# Tuning a nanobody against a DUF3775 protein

The target is a DUF3775 domain-containing protein from Alphaproteobacteria, and the sequence here may be just one domain of it. Its binding site is mostly helical, mixing nonpolar and polar side chains beside an acidic loop.

Target sequence: MAETLQETEGDLSRDEITQEIESMNDEQKDALVALFWIGRGDAEPAEWEATKALARQQHDGLVSRYLLGQPEVGEFLTEGLERMLEFGVD

Starting nanobody: QVQLVESGGGLVQAGGSLRLSCAASGFTNSVWRMEWYRQAPGKEREGVASIVISGHGTRYADSVKGRFTISRDNAKNTVYLQMNSLKPEDTAVYYCNVRVLSLREPAQEYWGQGTQVTVSA

Folding the sequences together gives this model.
Amino acid sequence: MAETLQETEGDLSRDEITQEIESMNDEQKDALVALFWIGRGDAEPAEWEATKALARQQHDGLVSRYLLGQPEVGEFLTEGLERMLEFGVD
Amino acid sequence: QVQLVESGGGLVQAGGSLRLSCAASGFTNSVWRMEWYRQAPGKEREGVASIVISGHGTRYADSVKGRFTISRDNAKNTVYLQMNSLKPEDTAVYYCNVRVLSLREPAQEYWGQGTQVTVSA
Repeated sequence: MAETLQETEGDLSRDEITQEIESMNDEQKDALVALFWIGRGDAEPAEWEATKALARQQHDGLVSRYLLGQPEVGEFLTEGLERMLEFGVD
Repeated sequence: QVQLVESGGGLVQAGGSLRLSCAASGFTNSVWRMEWYRQAPGKEREGVASIVISGHGTRYADSVKGRFTISRDNAKNTVYLQMNSLKPEDTAVYYCNVRVLSLREPAQEYWGQGTQVTVSA
């Protein structure tokens, strides 16, 4: 039971993230990438606008493919959001 | 082929000035951040100045604030470090560093060979 739930849970989480990303507009996708990069430590919260602009510059509609190819994407998105909230910028 | 070539180092008396240059070539990806680091003999490499490509995000080590200025000439793919009011403590090999952040490749970091700065009393 637990093994089956873990495997199913992992697949459902990936599929749910994919569907949510694919429903976003370009501005939302850029913000999502920026949160991921901030959460991973590649950028700092104070650099929010520049980080979104970098994502926009490279944006070609493949944001879901990029994010789903990254290890621990959910954890880094969560960390990115937490860092932005602590910084005080939405 | 990515290359970073530093120049502008040399011997200068305390109180003097130098301008370091880092010429970047071979980059096909968006350069995210360019930085200067330095390493004095027997010490660890430390960050000196950093610039985000947008041109608005500059940062400086406390020991150089007000004396050093980082800038970029995008047309020449070159970053500069203007070093004023130099002190003997600024003696080090100065390294250029470039970070690339990309949706298509892993994050990448590149280093130059370094340029020696020597400040005599």

All structures here are computer models, and every binding outcome is a prediction drawn from them, not a measurement. Residues are numbered sequentially along each chain, without an antibody numbering scheme. Substitutions are always in the nanobody, whose binding loops are CDR1, CDR2 and CDR3.

## Trial 1

Problem: Leu103 in CDR3 packs against target Val33, Trp37, Gln58 and Tyr66. Which is predicted to bind more tightly, the Leu103 to Met variant or the starting design?

Solution: The variant, which becomes the best design so far. Met keeps those contacts and a backbone hydrogen bond to target Gln58, and adds target His59 and Val63. Its longer, unbranched chain probably fits this largely nonpolar patch more fully.

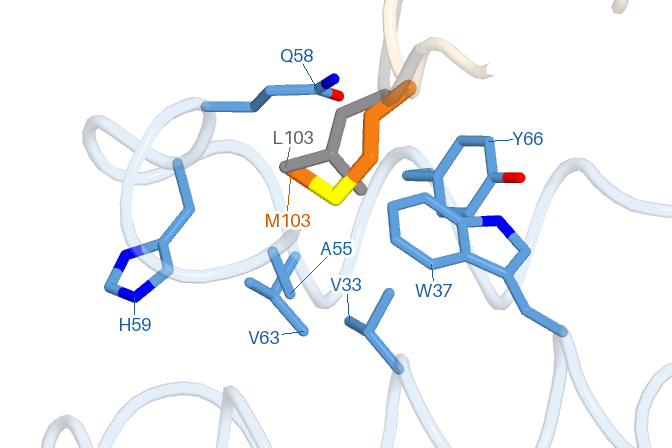
Leu103 to Met among target Val33, Trp37, Val63 and Tyr66, with the old side chain gray, the new one orange and target residues blue. Each close-up shows one of several predicted models, with close polar atoms joined by dashes; the text counts only contacts that most of the models share.

## Trial 2

Problem: Ser102 in CDR3 only grazes target Trp37, Gln58 and Tyr66. Would Ser102 to Arg tighten or loosen the predicted grip?

Solution: Loosen it greatly, so Ser stays. The variant has no reliable docked structure, and serine's faint contacts do not explain so large a drop.

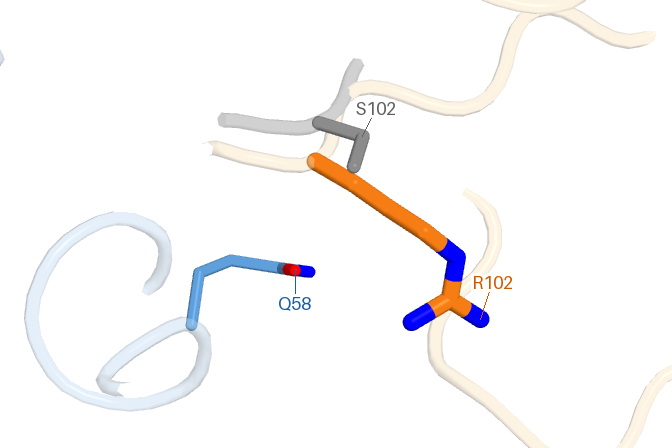
Ser102 to Arg near target Gln58.

## Trial 3

Problem: Ser30 in CDR1 hydrogen-bonds to target Gln57. Arg104 in CDR3 forms a salt bridge with target Asp60 and a hydrogen bond to the target's Gln58 backbone. Do Ser30 to Gly and Arg104 to Leu bring a predicted gain in affinity?

Solution: No, predicted affinity falls, and both are dropped. Gly30 just brushes target Gln58, and Leu104 finds no steady partner. Giving up polar bonds with little in return may be the cost.

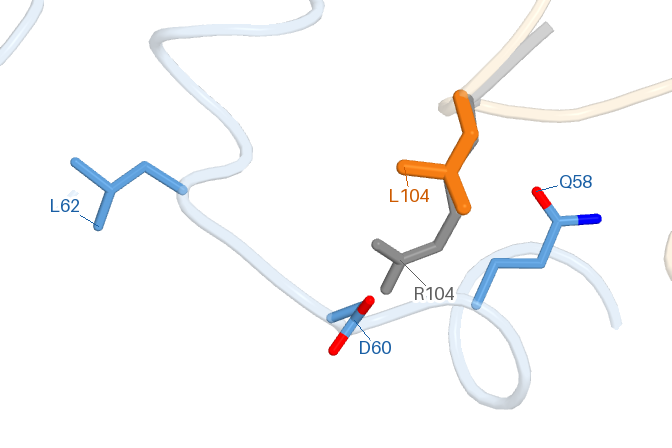
Arg104 to Leu near target Gln58, Asp60 and Leu62.

## Trial 4

Problem: Leu101 in CDR3 rests on target Trp37, Asp42 and Leu54. Ser54 in CDR2, Ser102 and CDR3's Ala107 touch the target only lightly. Combine Ser54 to Lys, Leu101 to Ala, Ser102 to Leu and Ala107 to Tyr: does the model favor this variant or the best design so far?

Solution: The best design so far, by a wide margin. No dependable complex emerges. Trimming Leu101 plausibly removes important packing, but the other substitutions could also contribute.

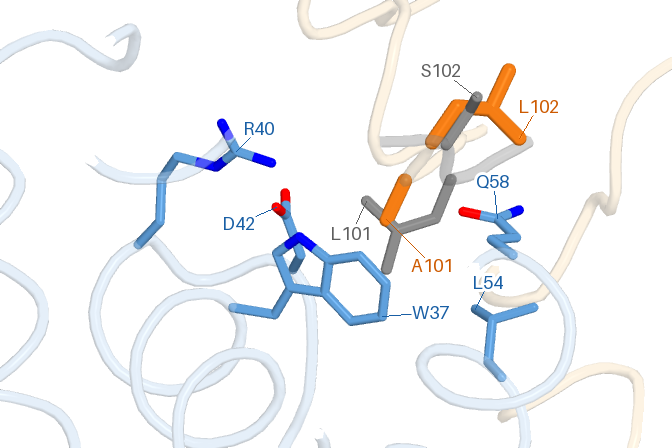
Leu101 to Ala and Ser102 to Leu near target Trp37, Asp42 and Leu54.

## Trial 5

Problem: Ser30 hydrogen-bonds to target Gln57, while Ala107 skims target Asp42. Would Ser30 to Pro with Ala107 to Pro strengthen or weaken the modeled hold?

Solution: Strengthen it, and both carry forward. Pro30 packs on target Leu54 and Pro107 on target Arg40, although Met103 loses target His59. Proline offers a nonpolar ring and restricts the backbone, so packing and stiffer loops may both help. Neither substitution can be credited alone.

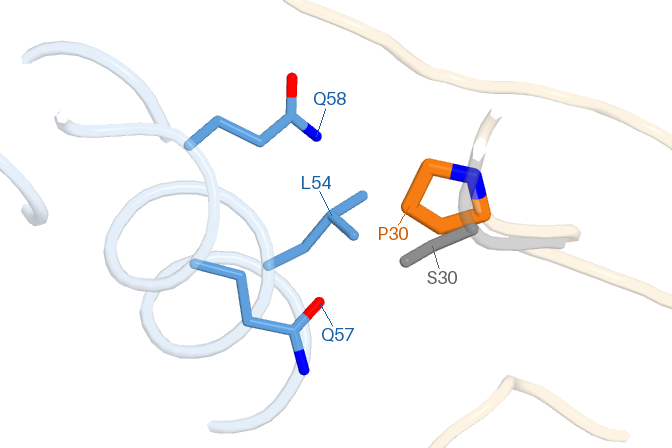
Ser30 to Pro near target Leu54, Gln57 and Gln58.

## Trial 6

Problem: Leu101 packs on target Trp37, Asp42 and Leu54, with Ser102 lightly engaged next door. Are Leu101 to Ile and Ser102 to Val expected to raise affinity?

Solution: No, predicted affinity drops sharply, and neither is kept. Ile101 retains leucine's partners, and Val102 grazes target Gln58. Elsewhere, Pro30 loses target Leu54, and Met103 trades target Val63 for Ala55. Both new side chains branch close to the backbone, which may shift the loop.

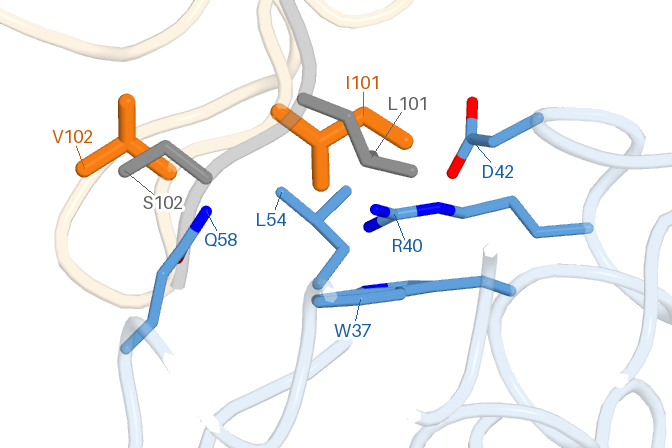
Leu101 to Ile and Ser102 to Val near target Trp37, Leu54 and Gln58.

## Trial 7

Problem: Val52 in CDR2 leans on target Glu47, and Arg104 pairs with target Asp60. With Val52 to Thr and Arg104 to Glu, is the variant or the best design so far the tighter predicted binder?

Solution: The best design so far, by a long way. Thr52 keeps the packing and adds a hydrogen bond to target Glu47, but Glu104 puts a negative charge near target Asp60. Repulsion may contribute, though the two effects cannot be separated.

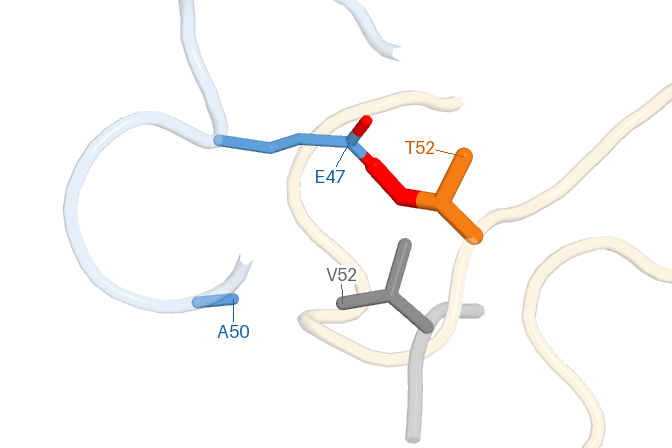
Val52 to Thr beside target Glu47 and Ala50.

## Trial 8

Problem: Pro30 and Leu101 both touch target Leu54, Pro107 meets target Arg40, and Ser102 makes glancing contact. Would Pro30 to His, Leu101 to Trp, Ser102 to Gln and Pro107 to Trp tighten or loosen the computed grip?

Solution: Loosen it severely, and all are discarded. The model cannot place this nanobody with confidence. Every replacement is larger, so crowding is a reasonable guess.

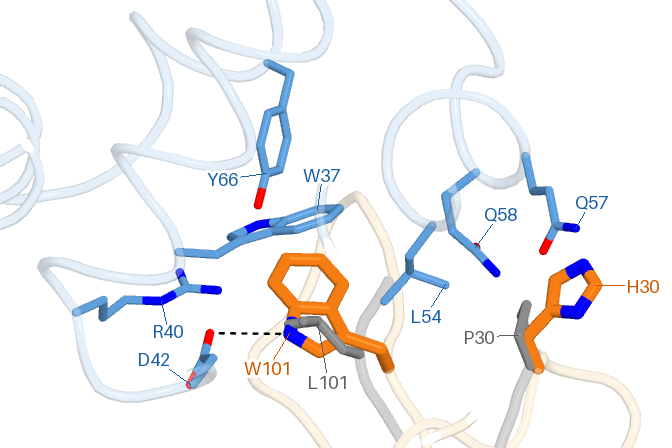
Leu101 to Trp and Pro30 to His near target Trp37, Leu54 and Gln57.

## Trial 9

Problem: Val52, Arg104 and Pro107 engage target Glu47, Asp60 and Arg40, respectively, while Ser102 hardly contacts anything. Do Val52 to Trp, Ser102 to Ala, Arg104 to Leu and Pro107 to Arg improve predicted affinity?

Solution: No, they reduce it heavily and are set aside. With no trustworthy complex, the cause is open. Bulk at 52 and a positive charge near target Arg40 are both suspects.

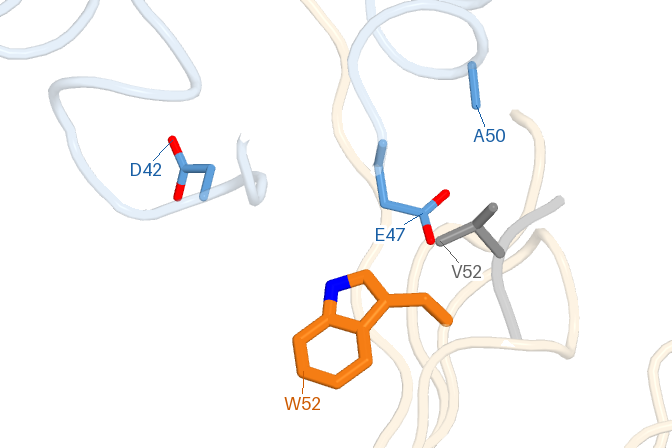
Val52 to Trp near target Asp42, Glu47 and Ala50.

## Trial 10

Problem: Leu101 sits against target Trp37, Asp42 and Leu54. Which should bind more tightly in the model, the Leu101 to Phe variant or the best design so far?

Solution: The best design so far, by a large margin. This substitution alone leaves no convincing binding arrangement. Phe is also hydrophobic, so the spot seems to select for shape, and a flat, rigid ring may not fit.

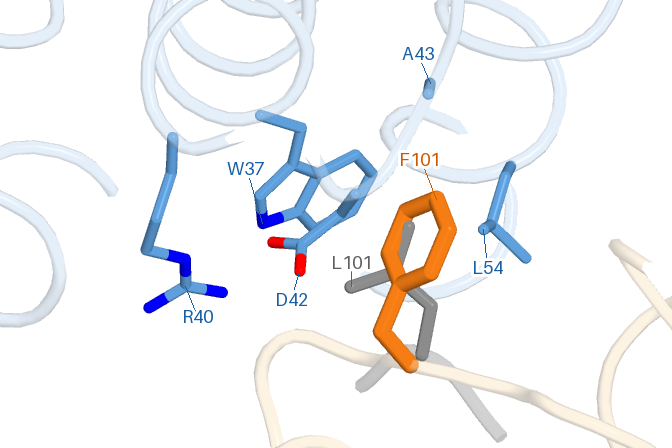
Leu101 to Phe near target Trp37, Asp42 and Leu54.

## Trial 11

Problem: Ser102 brushes the target, while Met103 packs on target Val33, Trp37, Gln58, Val63 and Tyr66. Would Ser102 to Asp with Met103 to Phe firm up or relax the predicted hold?

Solution: Relax it greatly, so neither stays. Phe103 keeps methionine's partners, Asp102 remains peripheral, and Pro30 slips off target Leu54. These modest changes do not readily explain so large a loss.

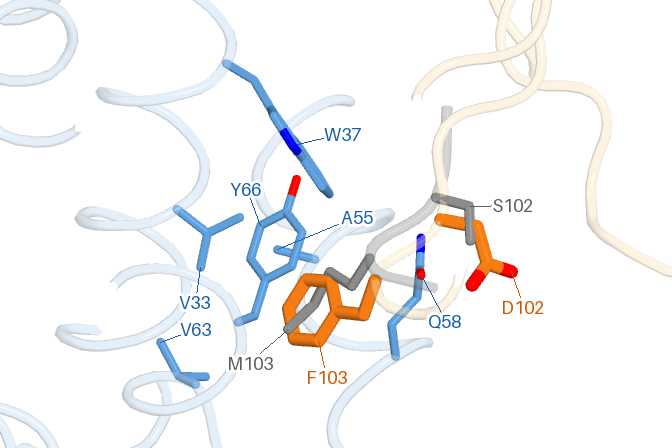
Met103 to Phe and Ser102 to Asp near target Trp37, Val63 and Tyr66.

## Trial 12

Problem: Met103 reaches across the nonpolar patch to target Val63, and Arg104 bridges to target Asp60. Is Met103 to Leu with Arg104 to Glu a predicted affinity gain?

Solution: No, it is a predicted loss, and the pair is dropped. Leu103 no longer reaches target Val63, and Glu104 has no lasting contact. Reduced packing, the missing salt bridge or both may be responsible.

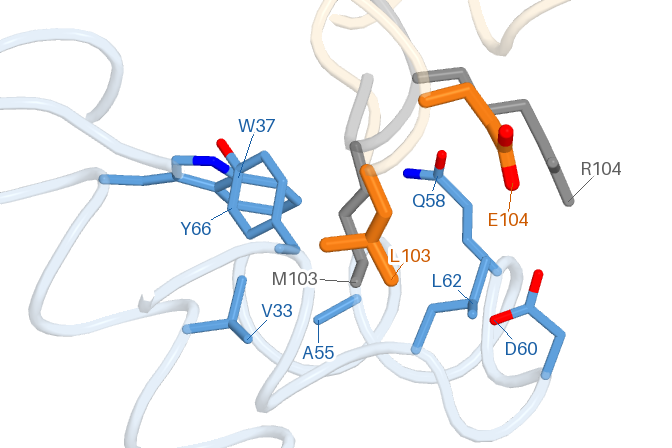
Met103 to Leu and Arg104 to Glu near target Trp37, Asp60 and Tyr66.

## Trial 13

Problem: Ser102 lightly touches target Trp37, Gln58 and Tyr66. Between the Ser102 to Gln variant and the best design so far, which has the stronger predicted binding?

Solution: The best design so far. Gln102 makes the same faint contacts. Nanobody Arg59 gains packing on target Glu44 and Met103 regains target His59, but Pro107 loses target Arg40. The effect may be indirect, through loop positioning.

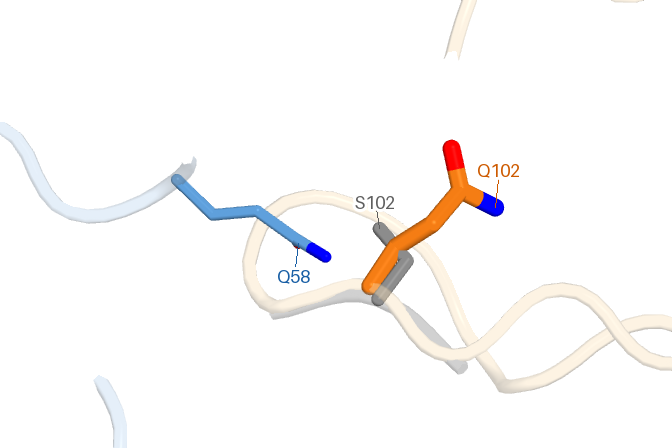
Ser102 to Gln near target Gln58.

## Trial 14

Problem: Asn29 in CDR1 and Arg99 and Val100 in CDR3 have no steady target contact, while Arg104 pairs with target Asp60. Would Asn29 to Gln, Arg99 to Lys, Val100 to Thr and Arg104 to Ser tighten or loosen the modeled grip?

Solution: Tighten it, and all four carry forward. Gln29, Lys99 and Thr100 still lack steady partners, and Ser104 merely grazes target Gln58. The contacts do not explain the gain, but the salt bridge appears dispensable in this setting.

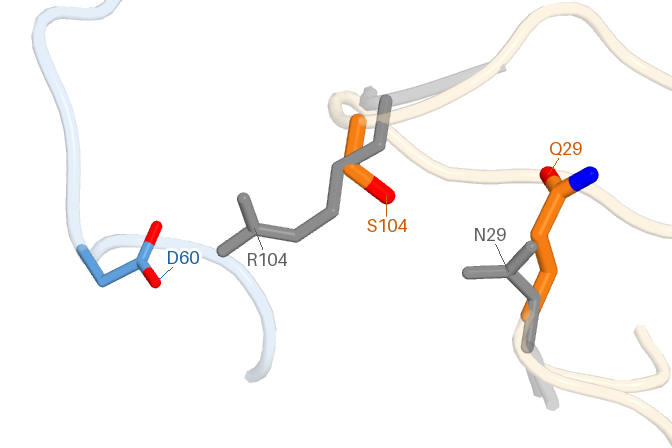
Arg104 to Ser and Asn29 to Gln, shown with target Asp60.

## Trial 15

Problem: Pro30 now packs on target Leu54 and Gln58, and Leu101 on target Trp37, Asp42 and Leu54. Nanobody Ser54 and Ser102 remain marginal. Do Pro30 to Lys, Ser54 to Asn, Leu101 to Arg and Ser102 to Gln increase predicted affinity?

Solution: No, it falls steeply, and none is kept. No credible complex forms. Long, charged side chains probably make poor replacements for the nonpolar packing around target Leu54, though no single cause is isolated.

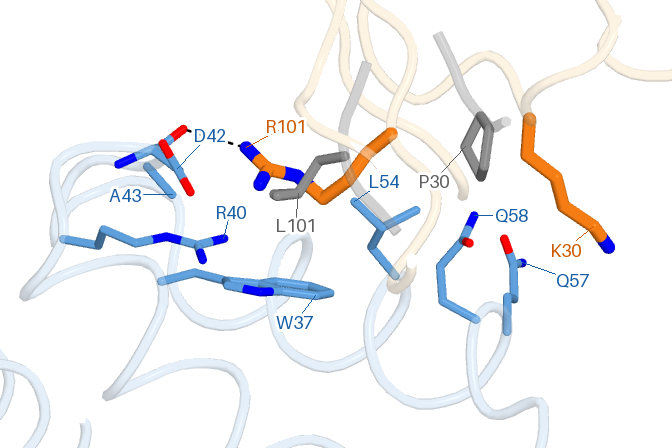
Leu101 to Arg and Pro30 to Lys near target Trp37, Asp42 and Leu54.

## Trial 16

Problem: Nanobody Ser54 skims target Ala50, and Met103 packs on target Val33, Trp37, Val63 and Tyr66. Given Ser54 to Gly and Met103 to Leu, does the variant or the best design so far have tighter predicted binding?

Solution: Neither; they look about equivalent, so the design is unchanged. Gly54 has no steady contact, and Leu103 exchanges target Val63 for Gln58. Methionine's earlier advantage may depend on its surroundings, or Gly54 may offset its loss.

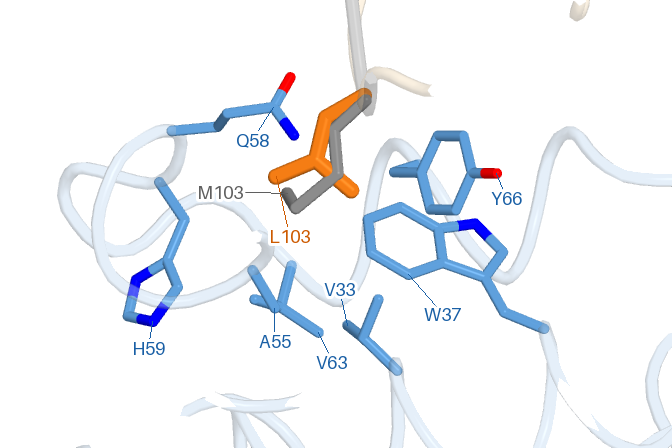
Met103 to Leu among target Val33, Trp37, Val63 and Tyr66.

## Trial 17

Problem: Ser104 makes only slight contact with target Gln58. Would Ser104 to Thr strengthen or weaken the predicted grip?

Solution: Neither, likely, and Ser stays. Thr104 has no steady target partner, so its extra methyl group probably has little to act on.

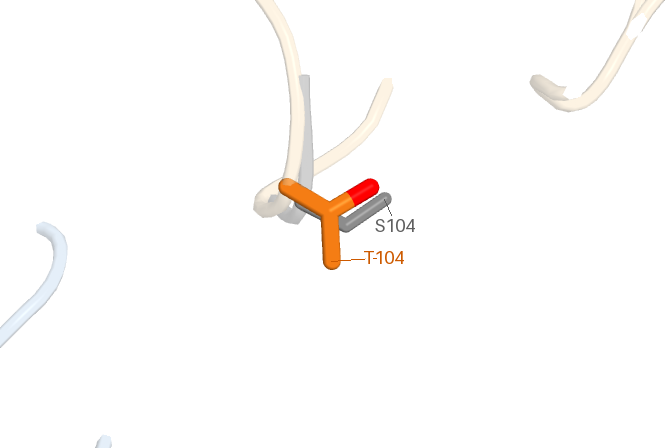
Ser104 to Thr, with no target residue close enough to draw.

## Trial 18

Problem: Ser102 still grazes target Trp37, Gln58 and Tyr66. Is Ser102 to Lys predicted to improve affinity?

Solution: No, predicted affinity is about unchanged, and Ser is retained. Lys102 brushes target Gln58 and Tyr66, while Pro30 loses target Leu54 and Met103 loses target Val33. Arg and Gln hurt in earlier designs, so neither length nor charge gives a simple rule here.

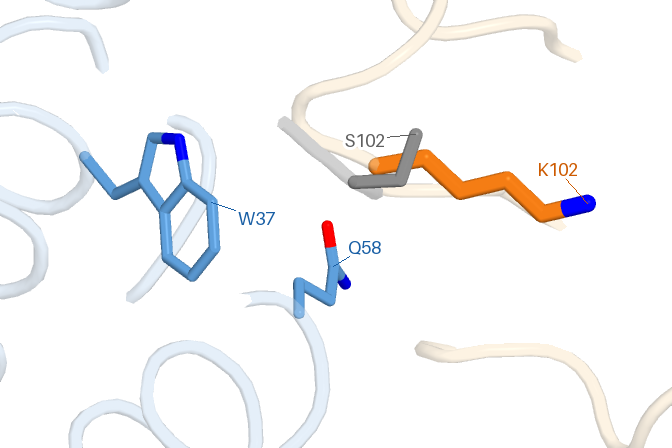
Ser102 to Lys near target Trp37 and Gln58.

## Trial 19

Problem: Leu101 packs on target Trp37, Asp42 and Leu54, beside the lightly engaged Ser102. Which does the model favor, the variant with Leu101 to Trp and Ser102 to Ile, or the best design so far?

Solution: The best design so far, overwhelmingly. The variant cannot be docked reliably. Poor fit of a large ring at 101 would agree with the Phe result, though Ile102 may share the blame.

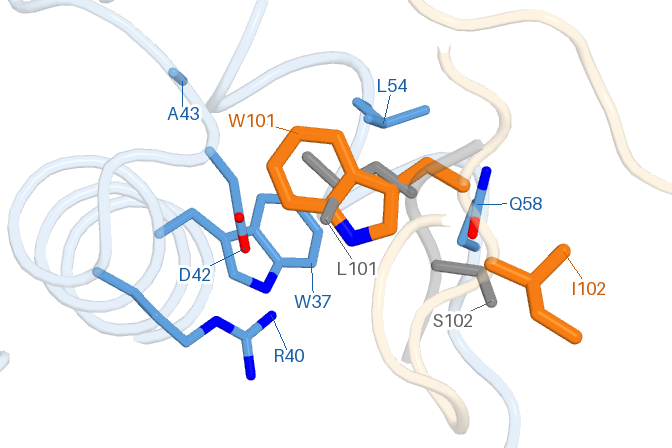
Leu101 to Trp and Ser102 to Ile near target Trp37, Leu54 and Gln58.

## What this target wants

The overall best is the design from trial 14, carrying Gln29, Pro30, Lys99, Thr100, Met103, Ser104 and Pro107. It is predicted to bind far better than the start, with a confidently modeled interface.

Final nanobody: QVQLVESGGGLVQAGGSLRLSCAASGFTQPVWRMEWYRQAPGKEREGVASIVISGHGTRYADSVKGRFTISRDNAKNTVYLQMNSLKPEDTAVYYCNVKTLSMSEPPQEYWGQGTQVTVSA

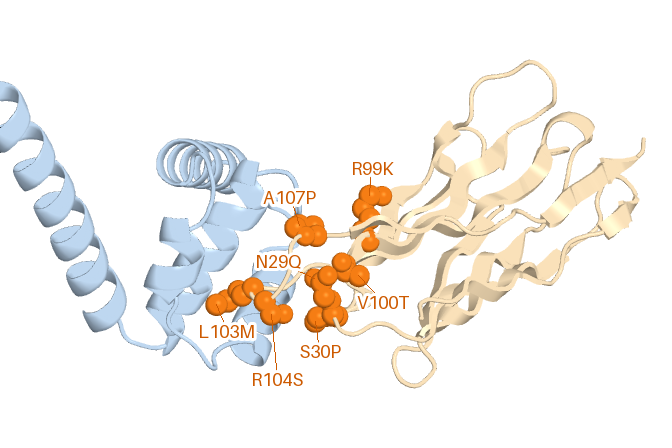
The final complex, with the target pale blue, the nanobody pale orange and side chains that differ from the start as orange spheres.

The predictions favor nonpolar side chains against the target's helices. Leu101 appears the most demanding, since every variant replacing it fares far worse, although only Phe is tested alone. Position 103 suits a flexible hydrophobic residue, with Met preferred and Leu sometimes comparable, and its backbone hydrogen-bonds to target Gln58. Pro30 adds packing on target Leu54 and Gln58.

Around the acidic loop, the models pair positive charges with negative ones: nanobody Arg33 with target Glu47, and nanobody Arg59 with target Glu44. Nanobody Trp32 lies across target Ala43, Glu47, Ala50, Thr51 and Leu54 and, like Arg33, hydrogen-bonds to the target's Asp42 backbone. Trp32 and these arginines are never varied, so their importance is inferred from structure. Compact Val52 also packs on target Glu47.

At the edges, the predictions favor keeping Ser102 and using a small polar residue at 104. They argue against aromatic rings at 101 and Arg at 102 and, less directly, against Glu at 104 or several bulky replacements at once.